A nanobody against a HepT-family RNase toxin from Tessaracoccus

The target is a HepT-family RNase toxin from Tessaracoccus, the toxin half of a type VII toxin-antitoxin system; the chain used here may be one domain of it.

Target sequence: MVPKQFSDVVVLERLRLIERQLRTLADIEANPDRGVIEQLAVERILTQLVDLAVGINLHIVGSLGNVAPTDAAESFREAAAQGLIPRAVAEALIPSVGMRNVLIHEYVRVDEQRVNKAVPLALEQFERYVQSVARWLAAHAG

The binder is a nanobody, a single antibody domain that reaches its target mainly through three loops, CDR1, CDR2 and CDR3. Residues in both chains are numbered sequentially along the sequences shown.

Starting nanobody: EVQLVESGGGLVQAGGSLRLSCVASGITVEDALLAWYRQPPGNERDWVATILMSAIDYADSVKGRFTVSRDNAKNTLYLQMNSLEPEDTATYYCWDLEFNIWGQGTLVTVSS

A model of the two together, with the target as the first chain:
């Protein structure tokens, strides 16, 4: 058996992780009794979703020979420019970069209502992100 | 050894339904990136649908009529095809990204 190109496997594993995180996030969203532990889990999941997607963006953009984006928000714009994801998905996910930075570096300034309002958008748009990248991989590997 | 085996094809009248199966061995369908493709007679292979875990996407031409699902216990991927049209006539293939493996295909013929 001939092994797959290393870059495809790395992207696939990150997509699997995104899907698992989305399942956990959906389970928390479905439970109306959200305590401190669930709130911390939501915050961690939102940061991890952004980091996984940015990692995929940088990996694919780099494999196409393009100059690496200089920041996370630009990674989404370049992913859309290369056709990895729809522009609408990139635009919807770029604000999550700012939230990720607050959650990681400025936790004293975390606004729980703003975080909680981001959850439905994250569930929808990161799922569309996975759909688009999986389709892109099929088109370029198949 | 990784193998994909399609079945369930046949002759069906327009408006009818068929369910195709793709039995996998050597990979686990639960978290594999899998796709359905079809090749109409004398034409190139066209993408139909892609599935990775809960992320499913469809070609516009089949949205609302075709549904992808899987049975993890049987390690099988399904394509439920409803409201079939003569333009759906093709050999249908399942495909796996990780190993770039195609099945041998199953023929679907939709008569008008």
């Amino acid at each position: 058996m001939v092994p797959k190109q290393f870059s495809d496997v790395v992207v696939l594993e990150r997509l699997r992780l995104i899907e698992r995180q989305l399942r956990t996030l959906a389970d928390i969203e479905a439970n109306p009794d959200r305590g401190v532990i669930e709130q911390l889990a939501v915050e961690r999941i939102l940061t991890q979703l952004v980091d996984l997607a940015v990692g995929i963006n940088l990996h694919i953009v780099g494999s196409l020979g393009n100059v690496a984006p200089t920041d996370a928000a630009e990674s989404f714009r370049e992913a859309a420019a290369q056709g990895l994801i729809p522009r609408a998905v990139a635009e919807a996910l770029i604000p999550s970069v700012g939230m990720r930075n607050v959650l990681i570096h400025e936790y004293v300034r975390v606004d729980e209502q703003r975080v909680n309002k981001a959850v439905p958008l994250a569930l929808e748009q990161f799922e569309r992100y996975v759909q688009s990248v999986a389709r892109w991989l099929a088109a370029h590997a198949g | 050894e990784v193998q994909l085996v399609e079945s369930g094809g046949g002759l069906v009248q327009a408006g009818g339904s068929l369910r195709l199966s793709c039995v996998a061995s050597g990979i686990t369908v639960e978290d594999a990136l899998l796709a359905w493709y079809r090749q109409p007679p004398g034409n190139e292979r066209d993408w139909v649908a892609t599935i990775l875990m809960s992320a499913i996407d469809y070609a516009d031409s089949v949205k609302g009529r075709f549904t992808v699902s899987r049975d993890n216990a049987k390690n099988t991927l399904y394509l439920q095809m409803n409201s079939l049209e003569p333009e759906d006539t093709a050999t249908y293939y399942c495909w796996d990204l990780e190993f770039n493996i195609w099945g041998q295909g199953t023929l679907v013929t939709v008569s008008s």

All structures and outcomes here are computed, not measured, and whether any of these designs really binds is unknown.

The site is a helical surface on the toxin. Its greasy part includes Leu12, Leu15, Ala134, Leu137, Ala138 and Ala141; around it lie charged residues, among them Arg16, Glu19, Arg20, Glu127 and Arg135. In the starting model, the binder's Leu33 (CDR1), Leu52 (CDR2), and Trp95 and Leu97 (CDR3) cover greasy patches. Binder Asp31 and Glu98 pair with target arginines, and the CDR2 stretch from Ser54 to Ile56 hydrogen-bonds to the toxin. Each step below is compared with the best design so far, which at first is the starting nanobody.

The first step is L33I, in CDR1. The swap is predicted to destabilize the complex badly, and the starting design is kept. Leu33 rests against the toxin's Leu12, Ala134 and Leu137; with Ile33 the model finds no placement it can trust. Both side chains are greasy and equal in size, so the likely issue is shape: isoleucine branches closer to the backbone.

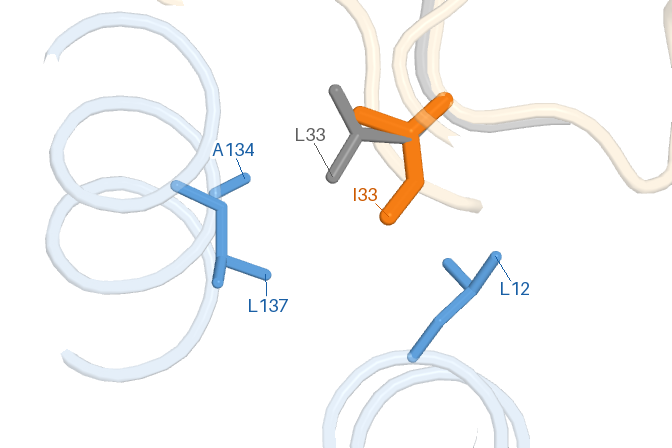
L33I, laid onto the earlier design's pose, with the old side chain in gray, the new one in orange and the target's Leu12, Ala134 and Leu137 in blue. Only one of the repeated predictions is pictured each time, with dashes for its possible hydrogen bonds; some don't hold up in repeat predictions, and the text doesn't count them.

The next step is M53L, in CDR2. Predicted affinity decreases sharply, so the starting design stays in place. Met53 lies against the toxin's Arg16 and Glu19, and Leu53 touches the same two residues, but the binder's modelled pose shifts. The contacts at this position don't account for so large a loss; leucine's stiffer, branched shape may be part of it.

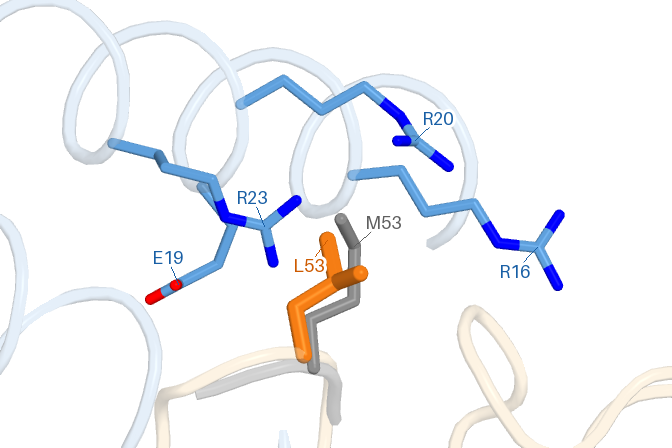
M53L beside the target's Arg16, Glu19, Arg20 and Arg23.

Two CDR2 swaps come together in the following step, M53S and A55L. The pair is predicted to be very harmful and is dropped. Before the change, Met53 covers Arg16 and Glu19, while Ala55 hydrogen-bonds through its backbone to Glu127 and nestles against Val130 and Gln131. Afterwards the binder has no dependable modelled position. One swap shortens a side chain and the other enlarges one, and the result cannot be divided between them.

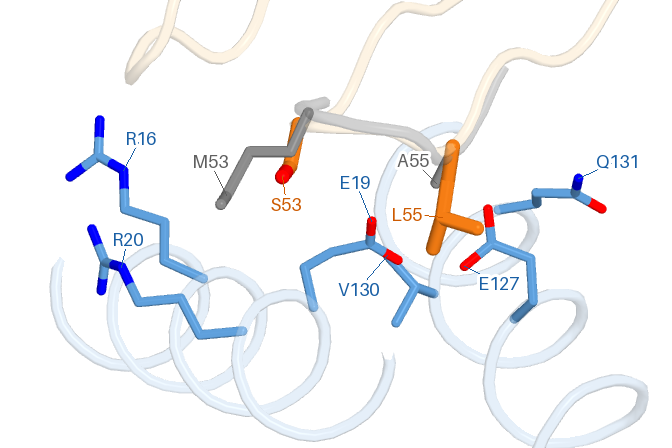
M53S and A55L, laid onto the earlier design's pose, near the target's Arg16, Glu19, Arg20, Glu127, Val130 and Gln131.

CDR3 is next, with F99K. This variant scores below the best design so far in predicted binding, by a plain margin, and is not carried forward. Phe99 has no lasting contact with the toxin, and neither does Lys99. The swap trades a greasy aromatic ring for a positive charge, but the contacts offer no reason for the loss.

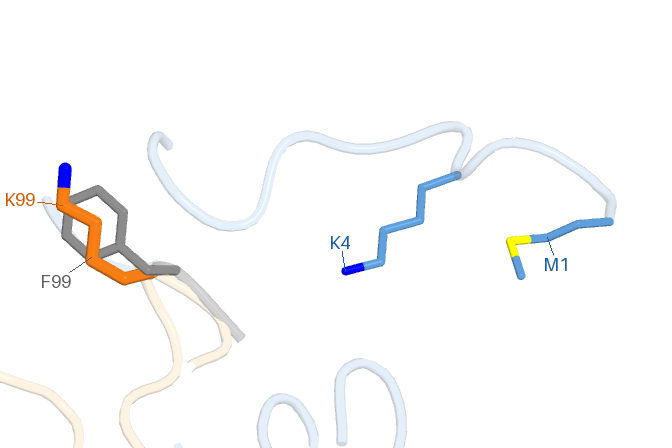
F99K, with the target's Met1 and Lys4.

S54K returns to CDR2. It is predicted to diminish binding greatly, and the starting design remains the one to beat. Ser54 is closely engaged: its backbone hydrogen-bonds to Glu19, and its side chain to Glu19 and Glu127. A lysine might seem attractive beside two acids, yet the model gives Lys54 no reliable placement. Probably the spot suits a small polar side chain better than a long one, whatever its charge.

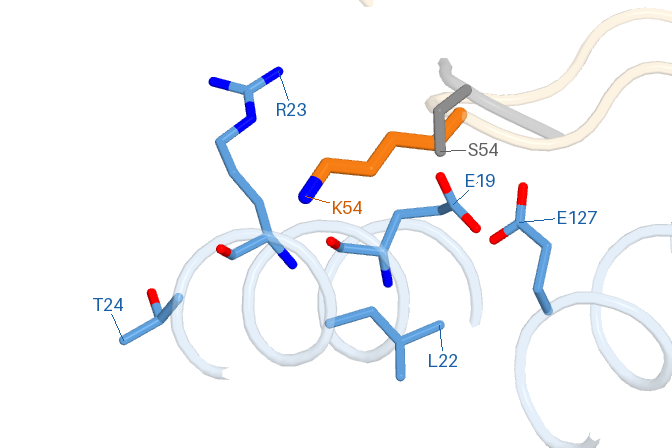
S54K, laid onto the earlier design's pose, with the target's Glu19, Leu22, Arg23, Thr24 and Glu127.

The next step joins D57Q, at the end of CDR2, with W95F in CDR3. Together they are predicted to weaken the complex severely, and neither is kept. Asp57 forms a salt bridge with the toxin's Arg135; uncharged Gln57 only leans on that arginine. Trp95 covers Ala138, Ala141 and Gly142, whereas the smaller Phe95 reaches Ala141 alone. Leu97 picks up a contact with Ala141. Both positions give something up, so the blame stays shared.

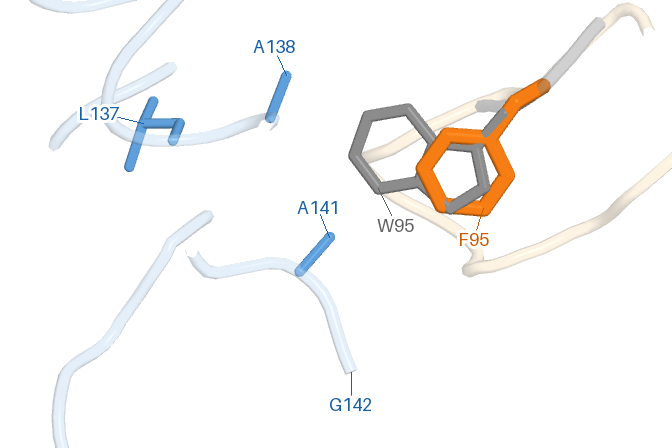
W95F over the target's Leu137, Ala138, Ala141 and Gly142.

Another pair follows: Y58Q, just after Asp57, and L97F in CDR3. Predicted affinity increases plainly, and this double variant becomes the best design so far. Residue 58 only grazes Arg135, as tyrosine or as glutamine. Position 97 changes more: Leu97 touches Leu137, while Phe97 spreads over Leu12, Leu137 and Ala141. The broader greasy ring is a plausible source of the gain, though the two swaps were not tested apart.

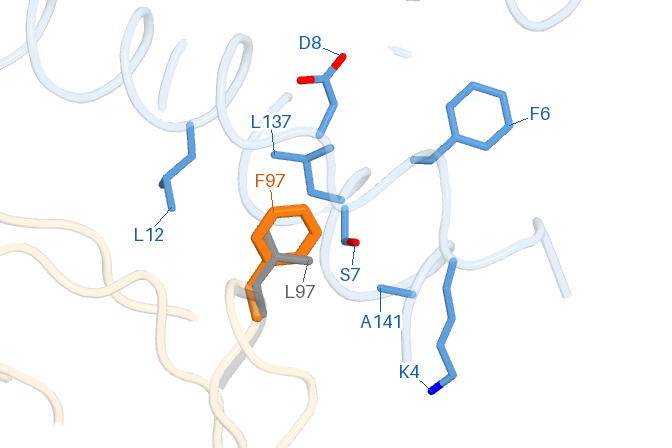
L97F among the target's Lys4, Phe6, Ser7, Asp8, Leu12, Leu137 and Ala141.

From this new base, A55S is combined with F97L, which restores the original leucine. The pair scores far below the best design so far in predicted binding, and Ala55 and Phe97 are retained. Ser55 has a hydrogen bond to Glu127 but loses Ala55's packing on Val130 and Gln131. Leu97 shrinks back to Leu137 alone. Nearby, Ser54 loses its backbone bond to Glu19 and its bond to Glu127. Weaker greasy contact at both positions may contribute, in unknown shares.

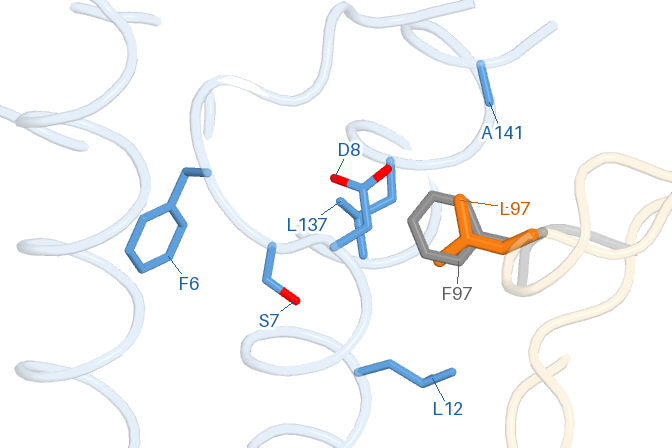
F97L with the target's Phe6, Ser7, Asp8, Leu12, Leu137 and Ala141.

I56G and F97S are tried together next, in CDR2 and CDR3. The outcome is a large predicted loss of affinity, and both are discarded. Ile56 hydrogen-bonds through its backbone to Gln131, and Phe97 covers Leu12, Leu137 and Ala141. With the two swaps, the model no longer places the binder with any certainty. Serine offers far less greasy surface than phenylalanine, which may matter here, but the effect of Gly56 cannot be separated from it.

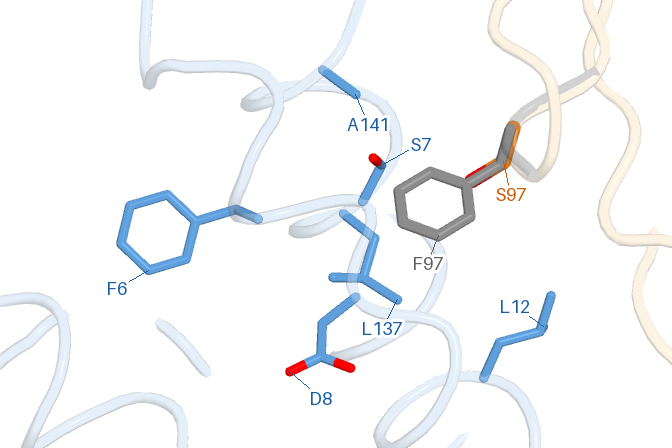
F97S, laid onto the earlier design's pose, with the target's Phe6, Ser7, Asp8, Leu12, Leu137 and Ala141.

W95Y changes one CDR3 aromatic for another. It is predicted to be harmless, leaving binding about where it was; with no gain to show, it is not adopted. Trp95 touches Ala138, Ala141 and Gly142, and Tyr95 keeps only Ala141. Meanwhile the binder's Tyr37 and Trp47 come to rest on Ala138. Those new contacts may offset the ones lost, which would fit an unchanged prediction.

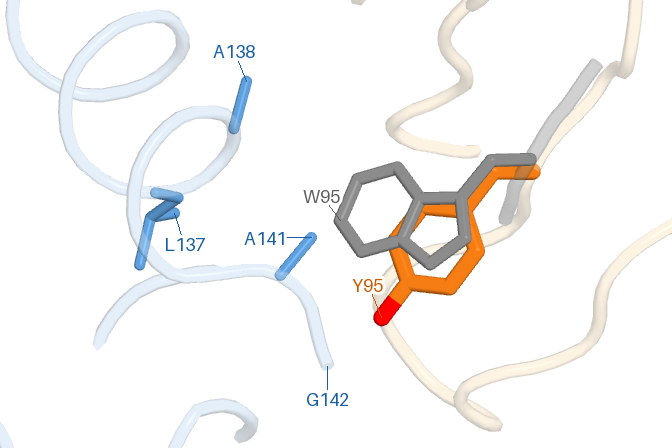
W95Y over the target's Leu137, Ala138, Ala141 and Gly142.

D57E lengthens an acid in CDR2 while keeping its charge. Predicted binding falls by a plain margin, and Asp57 stays. Asp57 makes a salt bridge with Arg135; Glu57 lies against the same arginine without forming one. Leu52 gains a contact with Ala134, which evidently does not compensate. The longer side chain may simply sit less well here.

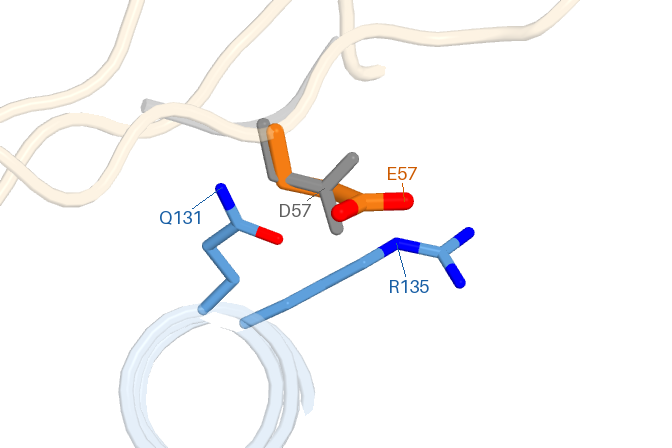
D57E beside the target's Gln131 and Arg135.

At the same position, D57T removes the charge altogether. The swap is predicted to boost binding plainly, and Thr57 joins Gln58 and Phe97 in the best design so far. The salt bridge with Arg135 disappears, and Thr57 rests on Gln131 instead, while Leu52 again gains Ala134. So the salt bridge is not essential to the prediction. A compact side chain may be what suits this spot, though the contacts do not fully explain why threonine outdoes aspartate.

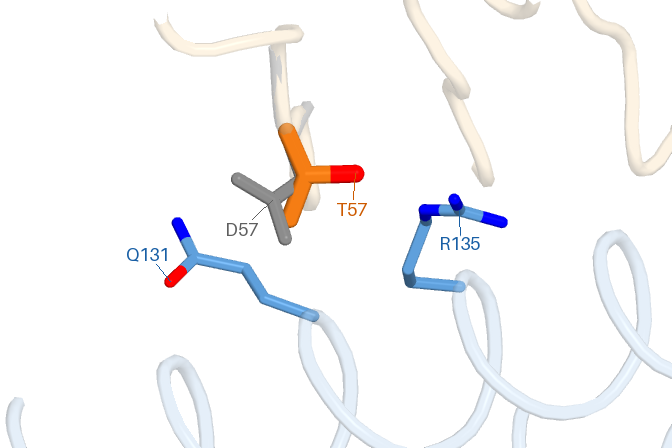
D57T beside the target's Gln131 and Arg135.

L52F, in CDR2, is now paired with F97L. Predicted affinity drops steeply, and the best design so far is unchanged. Leu52 touches Leu12, Leu15 and Ala134; Phe52 touches these plus Arg16 and Val130. Leu97, for its part, gives up Phe97's contact with Ala141. Elsewhere Asp31 loses its salt bridge with Arg20, and Ser54 its backbone bond to Glu19. The bulkier Phe52 may disturb its surroundings despite touching more, but F97L could also be responsible.

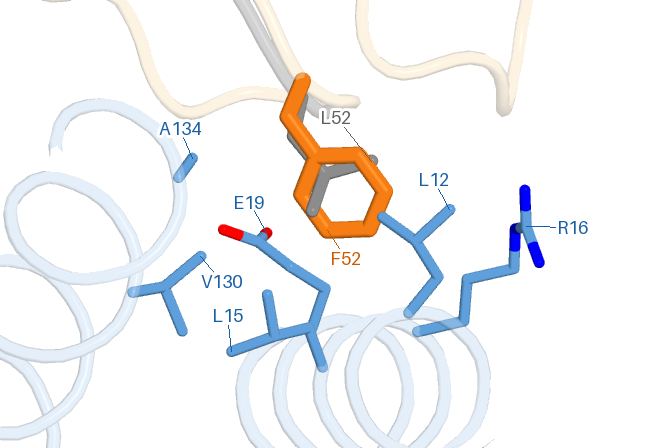
L52F against the target's Leu12, Leu15, Arg16, Glu19, Val130 and Ala134.

L33I is tried again, this time with F97L. The combination is predicted to be strongly harmful, and both original residues stay. Leu33 sits on Leu12, Ala134 and Leu137, and Phe97 on Asp8, Leu12, Leu137 and Ala141, so the two share part of the greasy surface. The variant has no trustworthy modelled pose. L33I alone did similar harm in the starting design, which makes it a likely contributor; the share due to F97L is unknown.

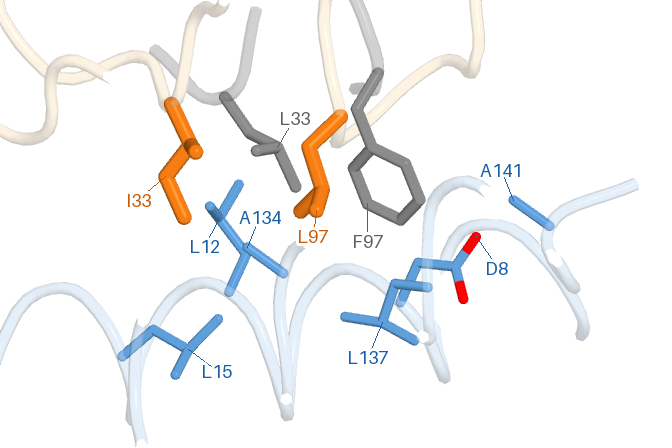
L33I and F97L around the target's Asp8, Leu12, Leu15, Ala134, Leu137 and Ala141.

M53E and W95L change CDR2 and CDR3 at once. They are predicted to destabilize the complex heavily, and neither is carried on. Met53 covers Arg16 and Glu19, and Trp95 covers Ala138 and Ala141; after the swaps the binder's position can't be modelled with confidence. Glu53 would bring a negative charge close to Glu19, a possible source of repulsion, while Leu95 gives up the aromatic ring. Which matters more is not shown.

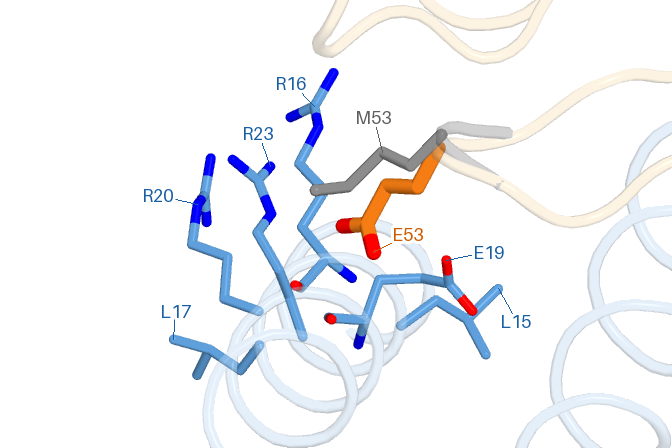
M53E, laid onto the earlier design's pose, near the target's Leu15, Arg16, Leu17, Glu19, Arg20 and Arg23.

Next come L52F and S54L, both in CDR2. The pair is predicted to cut binding sharply and is rejected. Phe52 again adds Arg16 and Val130 to the contacts Leu52 makes. Leu54, however, merely brushes Glu19 and Glu127, where Ser54 hydrogen-bonds to both, and Ile56 loses its backbone bond to Gln131. A greasy side chain cannot replace serine's hydrogen bonds, a likely part of the loss, though Phe52 may add to it.

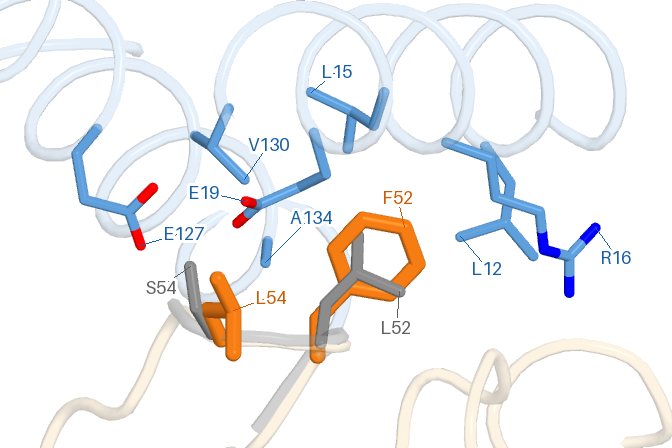
L52F and S54L with the target's Leu12, Leu15, Arg16, Glu19, Glu127, Val130 and Ala134.

L33F in CDR1 is combined with A55S in CDR2. Predicted binding is much poorer, so Leu33 and Ala55 remain. Leu33 touches Leu12, Ala134 and Leu137, and Ala55 combines its backbone bond to Glu127 with packing on Val130 and Gln131. No settled pose emerges for the double variant. Phenylalanine may be too large for Leu33's place, but the result does not separate it from A55S.

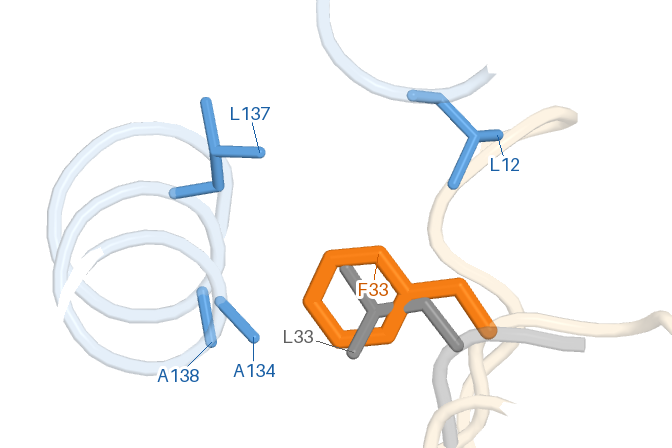
L33F near the target's Leu12, Ala134, Leu137 and Ala138.

A55S and F97L are then tested together again, now with Thr57 present. The pair scores far below the best design so far in predicted affinity and is set aside. Ser55 hydrogen-bonds to Glu19 and Glu127 but no longer touches Gln131, and Leu97 loses Leu12 and Ala141. Ser54 also loses its backbone bond to Glu19. As before, reduced greasy contact may matter more than the added hydrogen bonding, with the two swaps still unseparated.

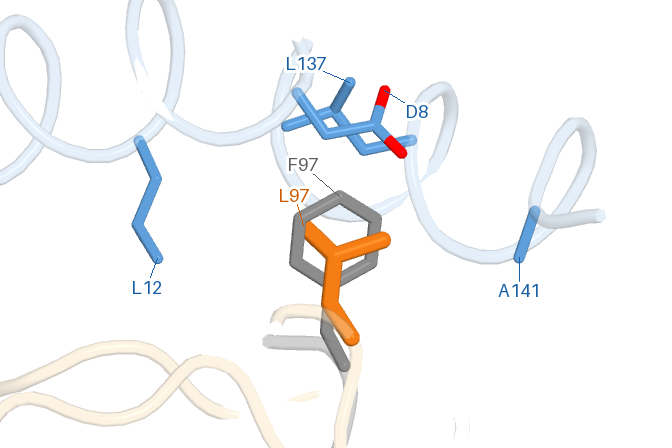
F97L with the target's Asp8, Leu12, Leu137 and Ala141.

The overall best is therefore the design carrying D57T, Y58Q and L97F, with a large predicted gain in affinity over the starting nanobody and a confidently modelled interface.

Final nanobody: EVQLVESGGGLVQAGGSLRLSCVASGITVEDALLAWYRQPPGNERDWVATILMSAITQADSVKGRFTVSRDNAKNTLYLQMNSLEPEDTATYYCWDFEFNIWGQGTLVTVSS

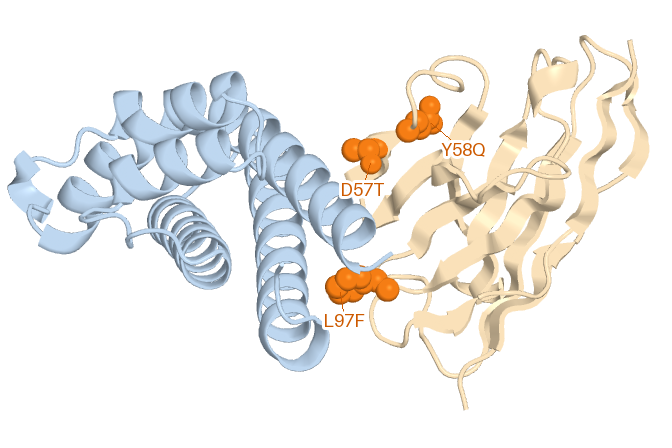
The whole final complex, with the target in pale blue, the binder in pale orange and the side chains that differ from the start as orange spheres.

The predictions favor a binder that covers this toxin's greasy helical surface closely and meets the charged residues around it with small, well-placed polar groups. Leucine is the best choice seen at 33: isoleucine does great harm even alone, and phenylalanine fails in a pair. Leucine also looks right at 52, where phenylalanine touches more of the toxin yet appears only in losing pairs. At 97, a broad aromatic such as phenylalanine is favored over leucine or serine, though always with another swap alongside. At 95, tryptophan and tyrosine are predicted to serve equally well; phenylalanine and leucine come only in harmful pairs.

In CDR2, methionine is favored at 53, even over leucine. Position 54 wants serine, small and able to hydrogen-bond to Glu19 and Glu127; lysine is badly tolerated, and leucine fails in a pair. Alanine is the safer choice at 55, since serine and leucine were tried only in losing combinations. At 57, threonine is favored over aspartate, and aspartate over glutamate, so a salt bridge to Arg135 is not required. Asp31 and Glu98 pair with target arginines in the final model, but were never varied. The main things to avoid are long or bulky side chains at the tight CDR2 positions, changes of shape at 33, and the assumption that more contacts mean stronger predicted binding.